The target is an ArsR-type helix-turn-helix domain protein from Actinomycetes. The site spans helices, strands and loops, and mixes small nonpolar patches with exposed arginines.

Target sequence: MSAAVTTPSRTIPADVLAASELLTALAFPLRLSIVALLDEHGSRCVHQLVDALGVPQPLVSQHLRVLRGAGLVTGVRRHREVDYRLVDGHVAHIVRDAIAHAGHRGTAAHPESTAHRENPEENA

Starting binder, a 79-residue helical minibinder: SPALEKSLRAQLDTLRKEAKEYQAAKRAGSLSAREAADRKEDLELAVFYIFYKIKKLSGKAAKELDAQAEKILAIIEAD

A model of the two together, with the target as the first chain:
């Protein structure tokens, strides 16, 4: 049997590059949290994400643009808001598994991160 | 809430200026199609969030601020 039949290509396969771009878009705590919220609730508009995450609206909108540009999230205009949702279930499974794996490592006391502490308001 | 009302008036003043700047840049041809779409989306989402916050007010102030936000949205969406 020939020893060198499967020499790696000099170019990375296109689907591997696309998967890398997908994972890069997910490699940010706020973007992971947005995906998890969209998975949990099916869809969310910006103010629902702002309220759940406790961060300023421009930051949520910025990260939604990154997720949409990566093909992970879609938005549909409804009156005076946009409803955001995941494009498919594969992304949800990836994020769910990553969070679950991290939780196994955290069998010690989990950090109490509460949302009752207010975020800075937009210009007081 | 007087504090919320004052804050929303300031935010609307900023957004009105930004909406007009967006239209001026678009008319001048200084935005690519992608830049224009991104700016429009950012402005729309900011105004939509203002509409959401206005719902926490009532009476004459809420109606006035809603009308101002509608005018700004019209500027953003003009061709």
């Amino acid at each position: 049997m020939s020893a060198a039949v499967t020499t790696p290509s000099r170019t990375i396969p296109a689907d591997v590059l696309a998967a890398s771009e997908l994972l890069t878009a997910l490699a940010f705590p706020l973007r992971l949290s947005i995906v998890a919220l969209l998975d949990e609730h099916g869809s969310r508009c910006v103010h629902q994400l702002v309220d759940a995450l406790g961060v300023p609206q421009p930051l949520v909108s910025q990260h939604l643009r990154v997720l949409r540009g990566a093909g992970l999230v879609t938005g549909v205009r409804r009156h005076r808001e946009v409803d955001y949702r995941l494009v498919d279930g594969h992304v949800a499974h990836i994020v769910r598994d990553a969070i679950a794996h991290a939780g196994h490592r955290g069998t010690a006391a989990h950090p109490e991160s509460t949302a009752h502490r207010e975020n800075p308001e937009e210009n007081a | 809430s007087p504090a919320l009302e004052k804050s929303l008036r300031a935010q609307l003043d900023t957004l009105r200026k930004e909406a007009k700047e967006y239209q001026a840049a678009k008319r001048a041809g200084s935005l690519s199609a992608r830049e224009a779409a991104d700016r429009k989306e950012d402005l729309e989402l900011a105004v939509f969030y203002i509409f959401y916050k206005i719902k926490k007010l009532s009476g004459k102030a809420a109606k006035e601020l809603d009308a101002q936000a509608e005018k700004i949205l019209a500027i953003i969406e003009a061709d």

All structures and binding outcomes here come from computation, and only experiments could confirm them.

At the start, the binder's second helix lays Leu45, Phe48, Tyr49 and Tyr52 across the site, while its Glu41 and Asp42 form salt bridges with target Arg68 and Arg65. From the third helix, Asp66 and Glu70 pair with target Arg80, and Glu77 with target Arg77. Each step makes substitutions in the working design, the best binder so far.

Q: What does Glu41→Lys + Asp42→Ile do to the starting binder?

A: Predicted binding is far weaker, and neither substitution is kept. The original acids pair with target Arg68 and Arg65, and Glu41 also hydrogen-bonds to target Tyr84. The variant cannot be placed reliably, so its contacts are unknown, but removing acids and adding a positive charge beside arginines plausibly turns attraction into repulsion.

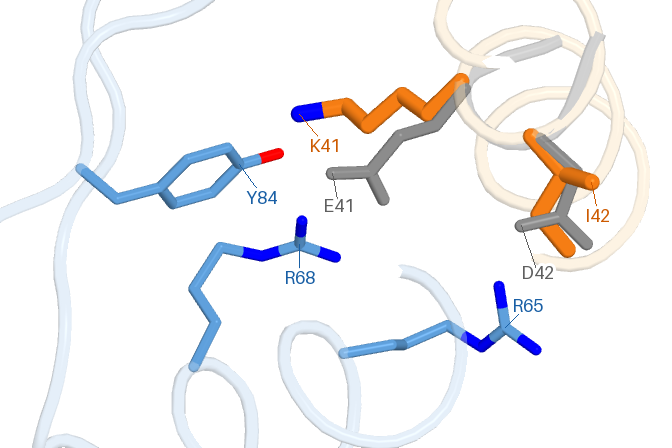
Glu41→Lys + Asp42→Ile overlaid on the earlier pose, with old side chains gray, new ones orange, and target Arg65, Arg68 and Tyr84 blue. Throughout, dashed lines are the polar contacts of just the one model drawn; the discussion ignores those that don't recur across predictions.

Q: How does Glu41→Phe + Phe48→Tyr fare?

A: It scores below the working design and is dropped. Binder Phe41 trades the acid's polar bonds for packing against target Leu64, Arg65, Arg68 and Tyr84. Binder Tyr48 keeps the old ring's contacts with target Arg77, Arg80, Glu81 and Val82, adding a hydrogen bond to Arg77. These contacts do not reveal which substitution is costly.

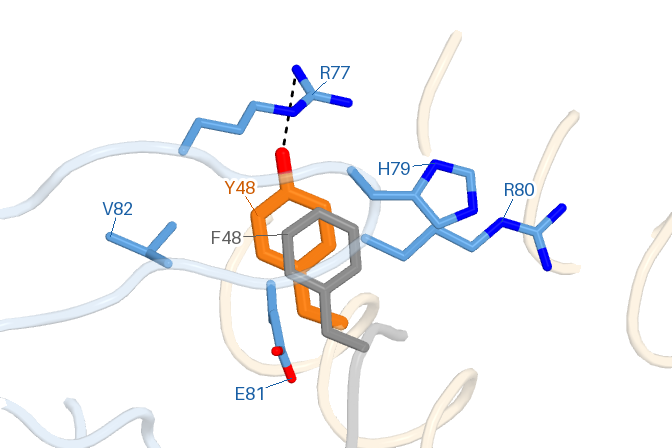
Phe48→Tyr beside target Arg77, His79, Arg80, Glu81 and Val82.

Q: What follows from Phe48→Ile + Tyr49→Ser?

A: The variant underperforms badly in silico. It removes both the ring lying against target Arg77 and Arg80 to Val82 and the ring meeting target His47, Val50 and Gln57. No dependable pose emerges; the smaller side chains probably cannot cover the same surface.

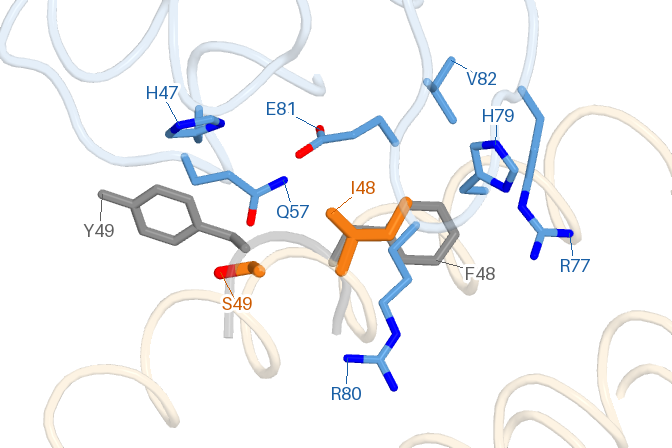
Phe48→Ile + Tyr49→Ser with target His47, Gln57, Arg77, Arg80 and Val82.

Q: And Glu41→Asp + Phe48→Ser?

A: This scores far below the working design. Binder Asp41 touches target Arg68 without the former salt bridge or the bond to Tyr84. Binder Ser48 hydrogen-bonds to the backbone of target Arg80, which seems a poor exchange for the ring's broad packing, though either substitution could contribute.

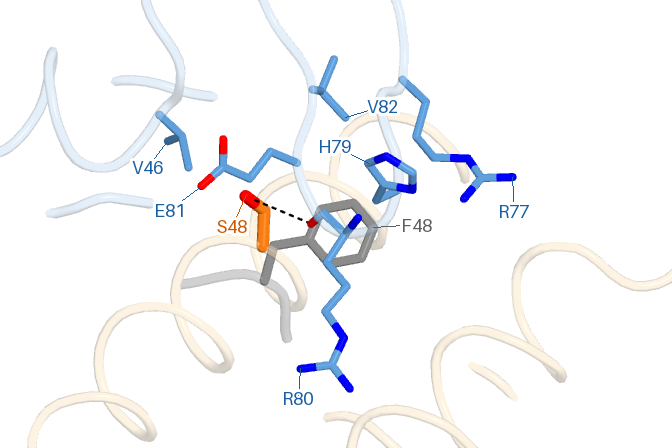
Phe48→Ser near target Val46, Arg77, Arg80, Glu81 and Val82.

Q: What happens with Ser7→Asn + Phe48→Tyr?

A: Predicted binding is weaker. Position 7, in the binder's first helix, makes no lasting target contact in either form. Binder Tyr48 again hydrogen-bonds to target Arg77, but here stops packing against Arg77 and Val82, and binder Glu77 loses its salt bridge. Tyrosine is common to this step and the second, suggesting that its hydroxyl is unhelpful here.

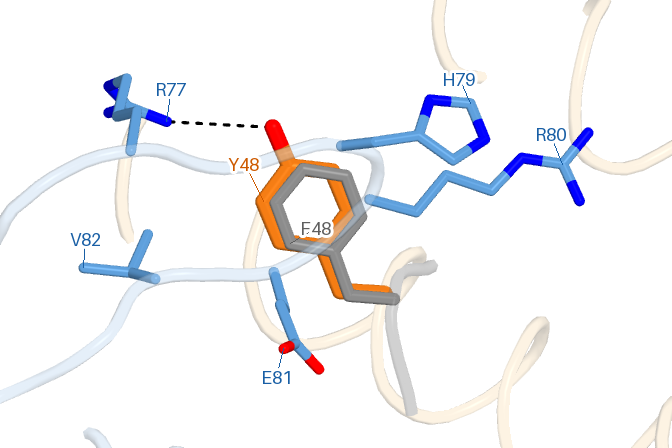
Phe48→Tyr among target Arg77, Arg80, Glu81 and Val82.

Q: How does Gln11→Lys + Glu41→Asp compare?

A: It scores about level, so the working design stays. Binder position 11, also in the first helix, has no steady target partner before or after. Binder Asp41 keeps the salt bridge to target Arg68 but loses the hydrogen bond to Tyr84. That bond appears dispensable, which points to Ser48 as the main problem in the fourth step.

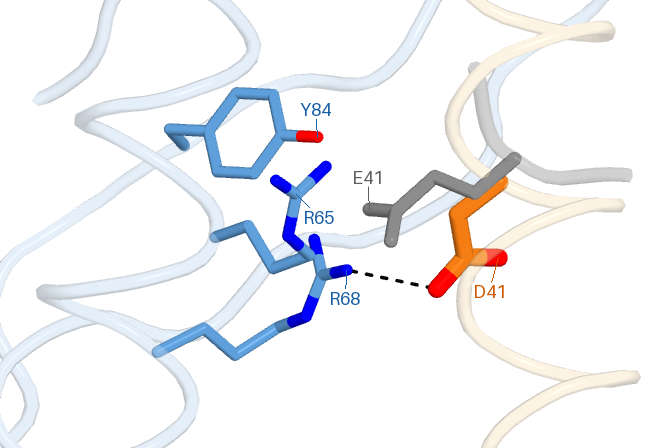
Glu41→Asp with target Arg65, Arg68 and Tyr84.

Q: What is the effect of Glu41→Ile + Glu77→Asp?

A: Predicted binding is essentially unchanged, and the pair is not adopted. Binder Asp77 still bridges to target Arg77, while Ile41 rests against target Arg68 with no charge pairing. Arginine has a hydrocarbon stalk as well as a charged tip, which may explain why position 41 can do without an acid.

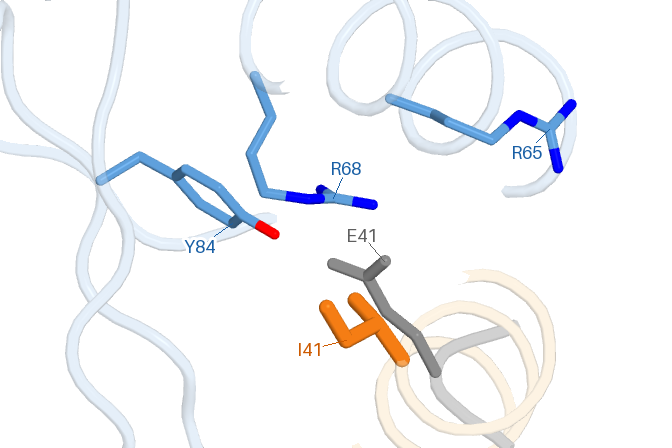
Glu41→Ile beside target Arg65, Arg68 and Tyr84.

Q: Where does Phe48→Leu + Phe51→Met land?

A: It scores below the working design. Binder Leu48 retains contact with target Arg77, Arg80 and Glu81 but misses Val82, and Met51 lies against target Arg80 as the ring did. Flat aromatic faces may suit these arginines better than aliphatic chains, though the two effects cannot be separated.

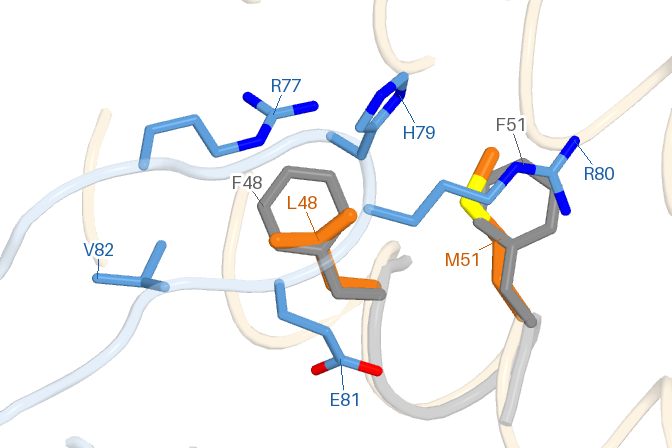
Phe48→Leu + Phe51→Met near target Arg77, Arg80, Glu81 and Val82.

Q: What about Asp38→Gln + Asp66→Gln?

A: Predicted binding is much weaker, and the binder shifts on the target. Binder position 38 loses its contact with target Arg65, while position 66 gives up its salt bridge to target Arg80 and only grazes target Pro56. Neutral amides probably anchor the helices less well on this positive surface.

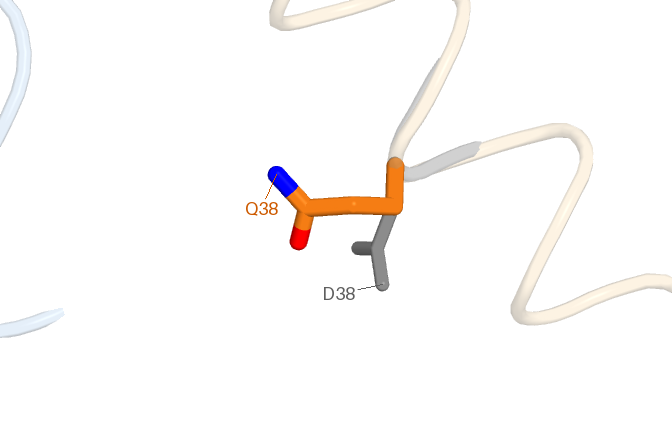
Asp38→Gln, with the old binder overlaid on the new pose and no target residue near enough to draw.

Q: How does the binder respond to Asp42→Lys + Asp66→Ile?

A: It scores far below the working design, which is still the starting binder. The acids that paired with target Arg65 and Arg80 are gone, and no trustworthy pose is found. As in the first step, a loss of charge complementarity is the likely cause.

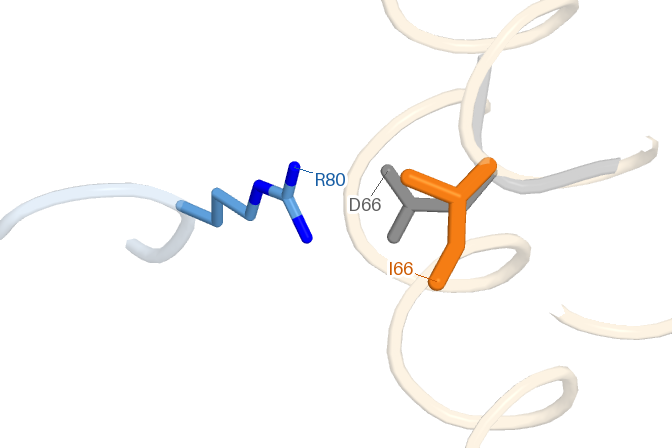
Asp66→Ile overlaid on the earlier pose, beside target Arg80.

Q: What comes of Lys40→Glu + Glu41→Phe?

A: Predicted binding is stronger, and this becomes the working design. Binder Phe41 replaces the salt bridge and hydrogen bond with packing across target Leu64, Arg65, Arg68 and Tyr84. Binder position 40 has no persistent contact either way, but reversing its charge may favor the approach to an arginine-rich site. Neither substitution is tested alone, so the gain belongs to the pair.

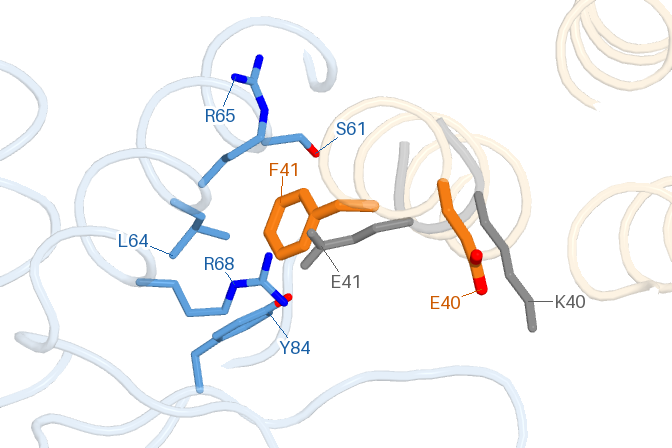
Lys40→Glu + Glu41→Phe with target Ser61, Leu64, Arg65, Arg68 and Tyr84.

Q: On that background, what does Phe48→Asp + Ile72→Val do?

A: It underperforms by a wide margin in silico and is discarded. Binder Asp48 swaps the ring's packing for a salt bridge to target Arg77, while binder Glu77 loses its own bridge to that arginine. Position 72, in the binder's third helix, stays out of regular contact, so the exchange at 48 is the likelier cause.

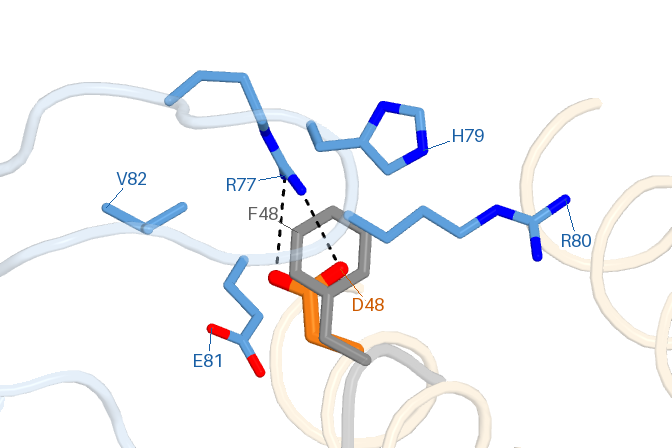
Phe48→Asp near target Arg77, His79, Arg80, Glu81 and Val82.

Q: How does Phe48→Asp + Glu77→Asp turn out?

A: Predicted binding is far weaker. This time binder Asp48 touches target Val46 and Glu81 and hydrogen-bonds to target His47 and the Val82 backbone. Binder Asp77 keeps the bridge to target Arg77. Elsewhere on the binder, Glu44 and Glu70 gain polar contacts, but Asp38 loses a salt bridge to target Arg65. The new bonds apparently fail to make up for the missing ring in this setting.

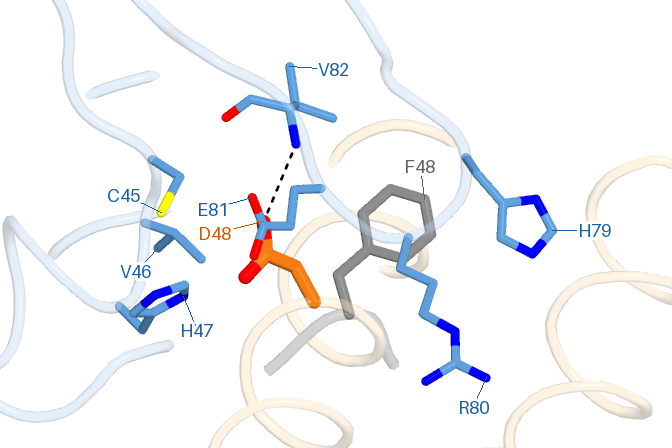
Phe48→Asp with target Val46, His47, Glu81 and Val82.

Q: What results from Leu45→Asp + Phe48→Asp?

A: The variant outperforms the working design in silico and replaces it. Where binder Leu45 packed against target Val46, Ser61 and Val82, Asp45 touches Val46 and hydrogen-bonds to target Ser61 and Tyr84. Binder Asp48 hydrogen-bonds to target His47, despite sitting near the like charge of target Glu81. Binder Asp38 and Glu40 gain salt bridges to target Arg68 and Arg77, and Phe41 leaves target Leu64 and Arg65 for Gly75.

Since Asp48 appears in two large setbacks alongside Leu45, its value seems to depend on its neighbor. The aspartates, a helical turn apart, may together let the helix settle into a different polar network.

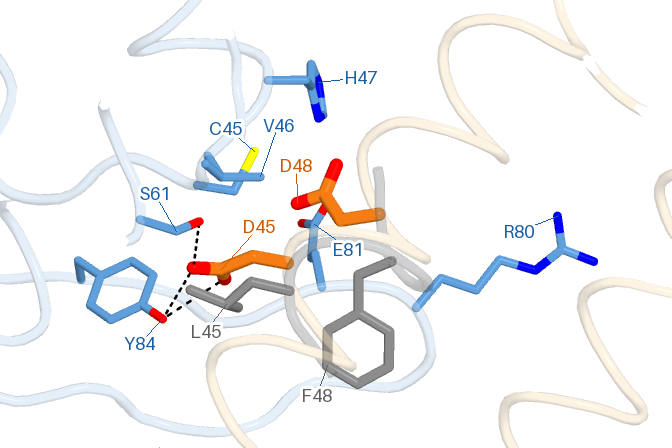
Leu45→Asp + Phe48→Asp among target Val46, His47, Ser61, Glu81 and Tyr84.

Q: What does Asp48→Phe + Glu70→Asp change?

A: Predicted binding is weaker, so Asp48 and Glu70 stay. The restored ring meets target Arg80, Glu81 and Val82 but forfeits the bond to His47. The shorter binder Asp70 keeps its salt bridge to target Arg80, yet loses the packing there and a hydrogen bond to target His79. Either loss could matter.

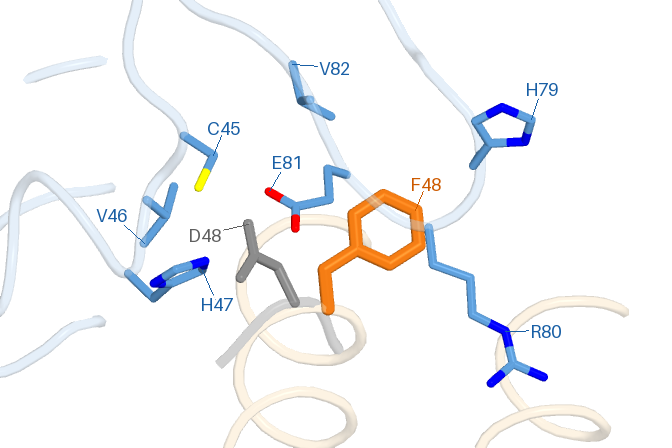
Asp48→Phe beside target His47, Arg80, Glu81 and Val82.

Q: How does Glu40→Asp + Asp45→Pro perform?

A: It scores far below the working design. Binder Asp40 no longer holds target Arg77. Binder Pro45 still touches target Val46 and Ser61 but cannot make the hydrogen bonds to Ser61 and Tyr84. Proline also tends to distort a helix, which may add to the damage.

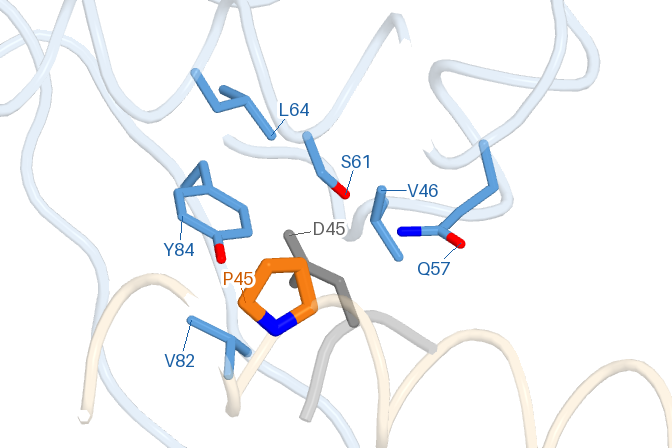
Asp45→Pro near target Val46, Ser61, Val82 and Tyr84.

Q: What happens with Glu40→Trp + Glu44→Leu?

A: Predicted binding is about the same, and the working design stands. Both binder positions lose salt bridges to target Arg77 but still lie against it, and Leu44 preserves contact with target Val82. Binder Leu73 and Glu77 gain packing on target Arg80 and Arg77, while Glu70 loses some contacts. Nonpolar contact plausibly offsets the lost charge pairing.

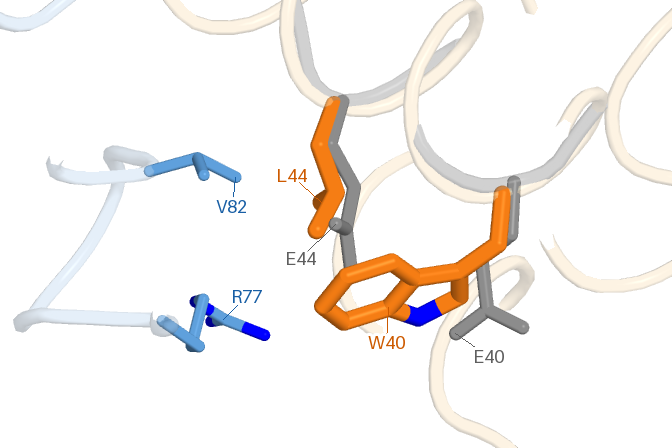
Glu40→Trp + Glu44→Leu with target Arg77 and Val82.

The best design overall comes from the fourteenth step. It carries Lys40→Glu + Glu41→Phe + Leu45→Asp + Phe48→Asp, scores far above the start, and has a confidently modelled interface.

Final sequence: SPALEKSLRAQLDTLRKEAKEYQAAKRAGSLSAREAADREFDLEDAVDYIFYKIKKLSGKAAKELDAQAEKILAIIEAD

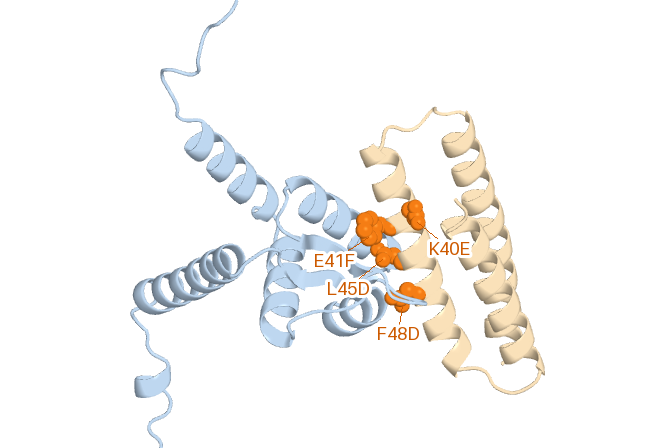
The final complex, with the target pale blue, the binder pale orange, and side chains that differ from the start as orange spheres.

The predictions favor an acidic binder face interspersed with aromatic rings. Binder Asp38 and Asp42 pair with target Arg68 and Arg65, and Asp66 and Glu70 with target Arg80. Binder Glu40 and Glu44 engage target Arg77, although tryptophan and leucine together do about as well. Among the rings, Phe41 covers target Arg68 and Tyr84, Tyr49 and Tyr52 meet target His47, and Phe51 rests on target Arg80.

At the center, the favored combination is binder Asp45 with Asp48, hydrogen-bonding to target Ser61, Tyr84 and His47. When position 45 is leucine, every variant that replaces Phe48 scores lower, so these positions are best chosen together. The predictions argue against paired substitutions that strip acids from binder positions 38, 42 or 66, against shrinking the rings at 48 and 49 together, and probably against proline in the middle of the second helix.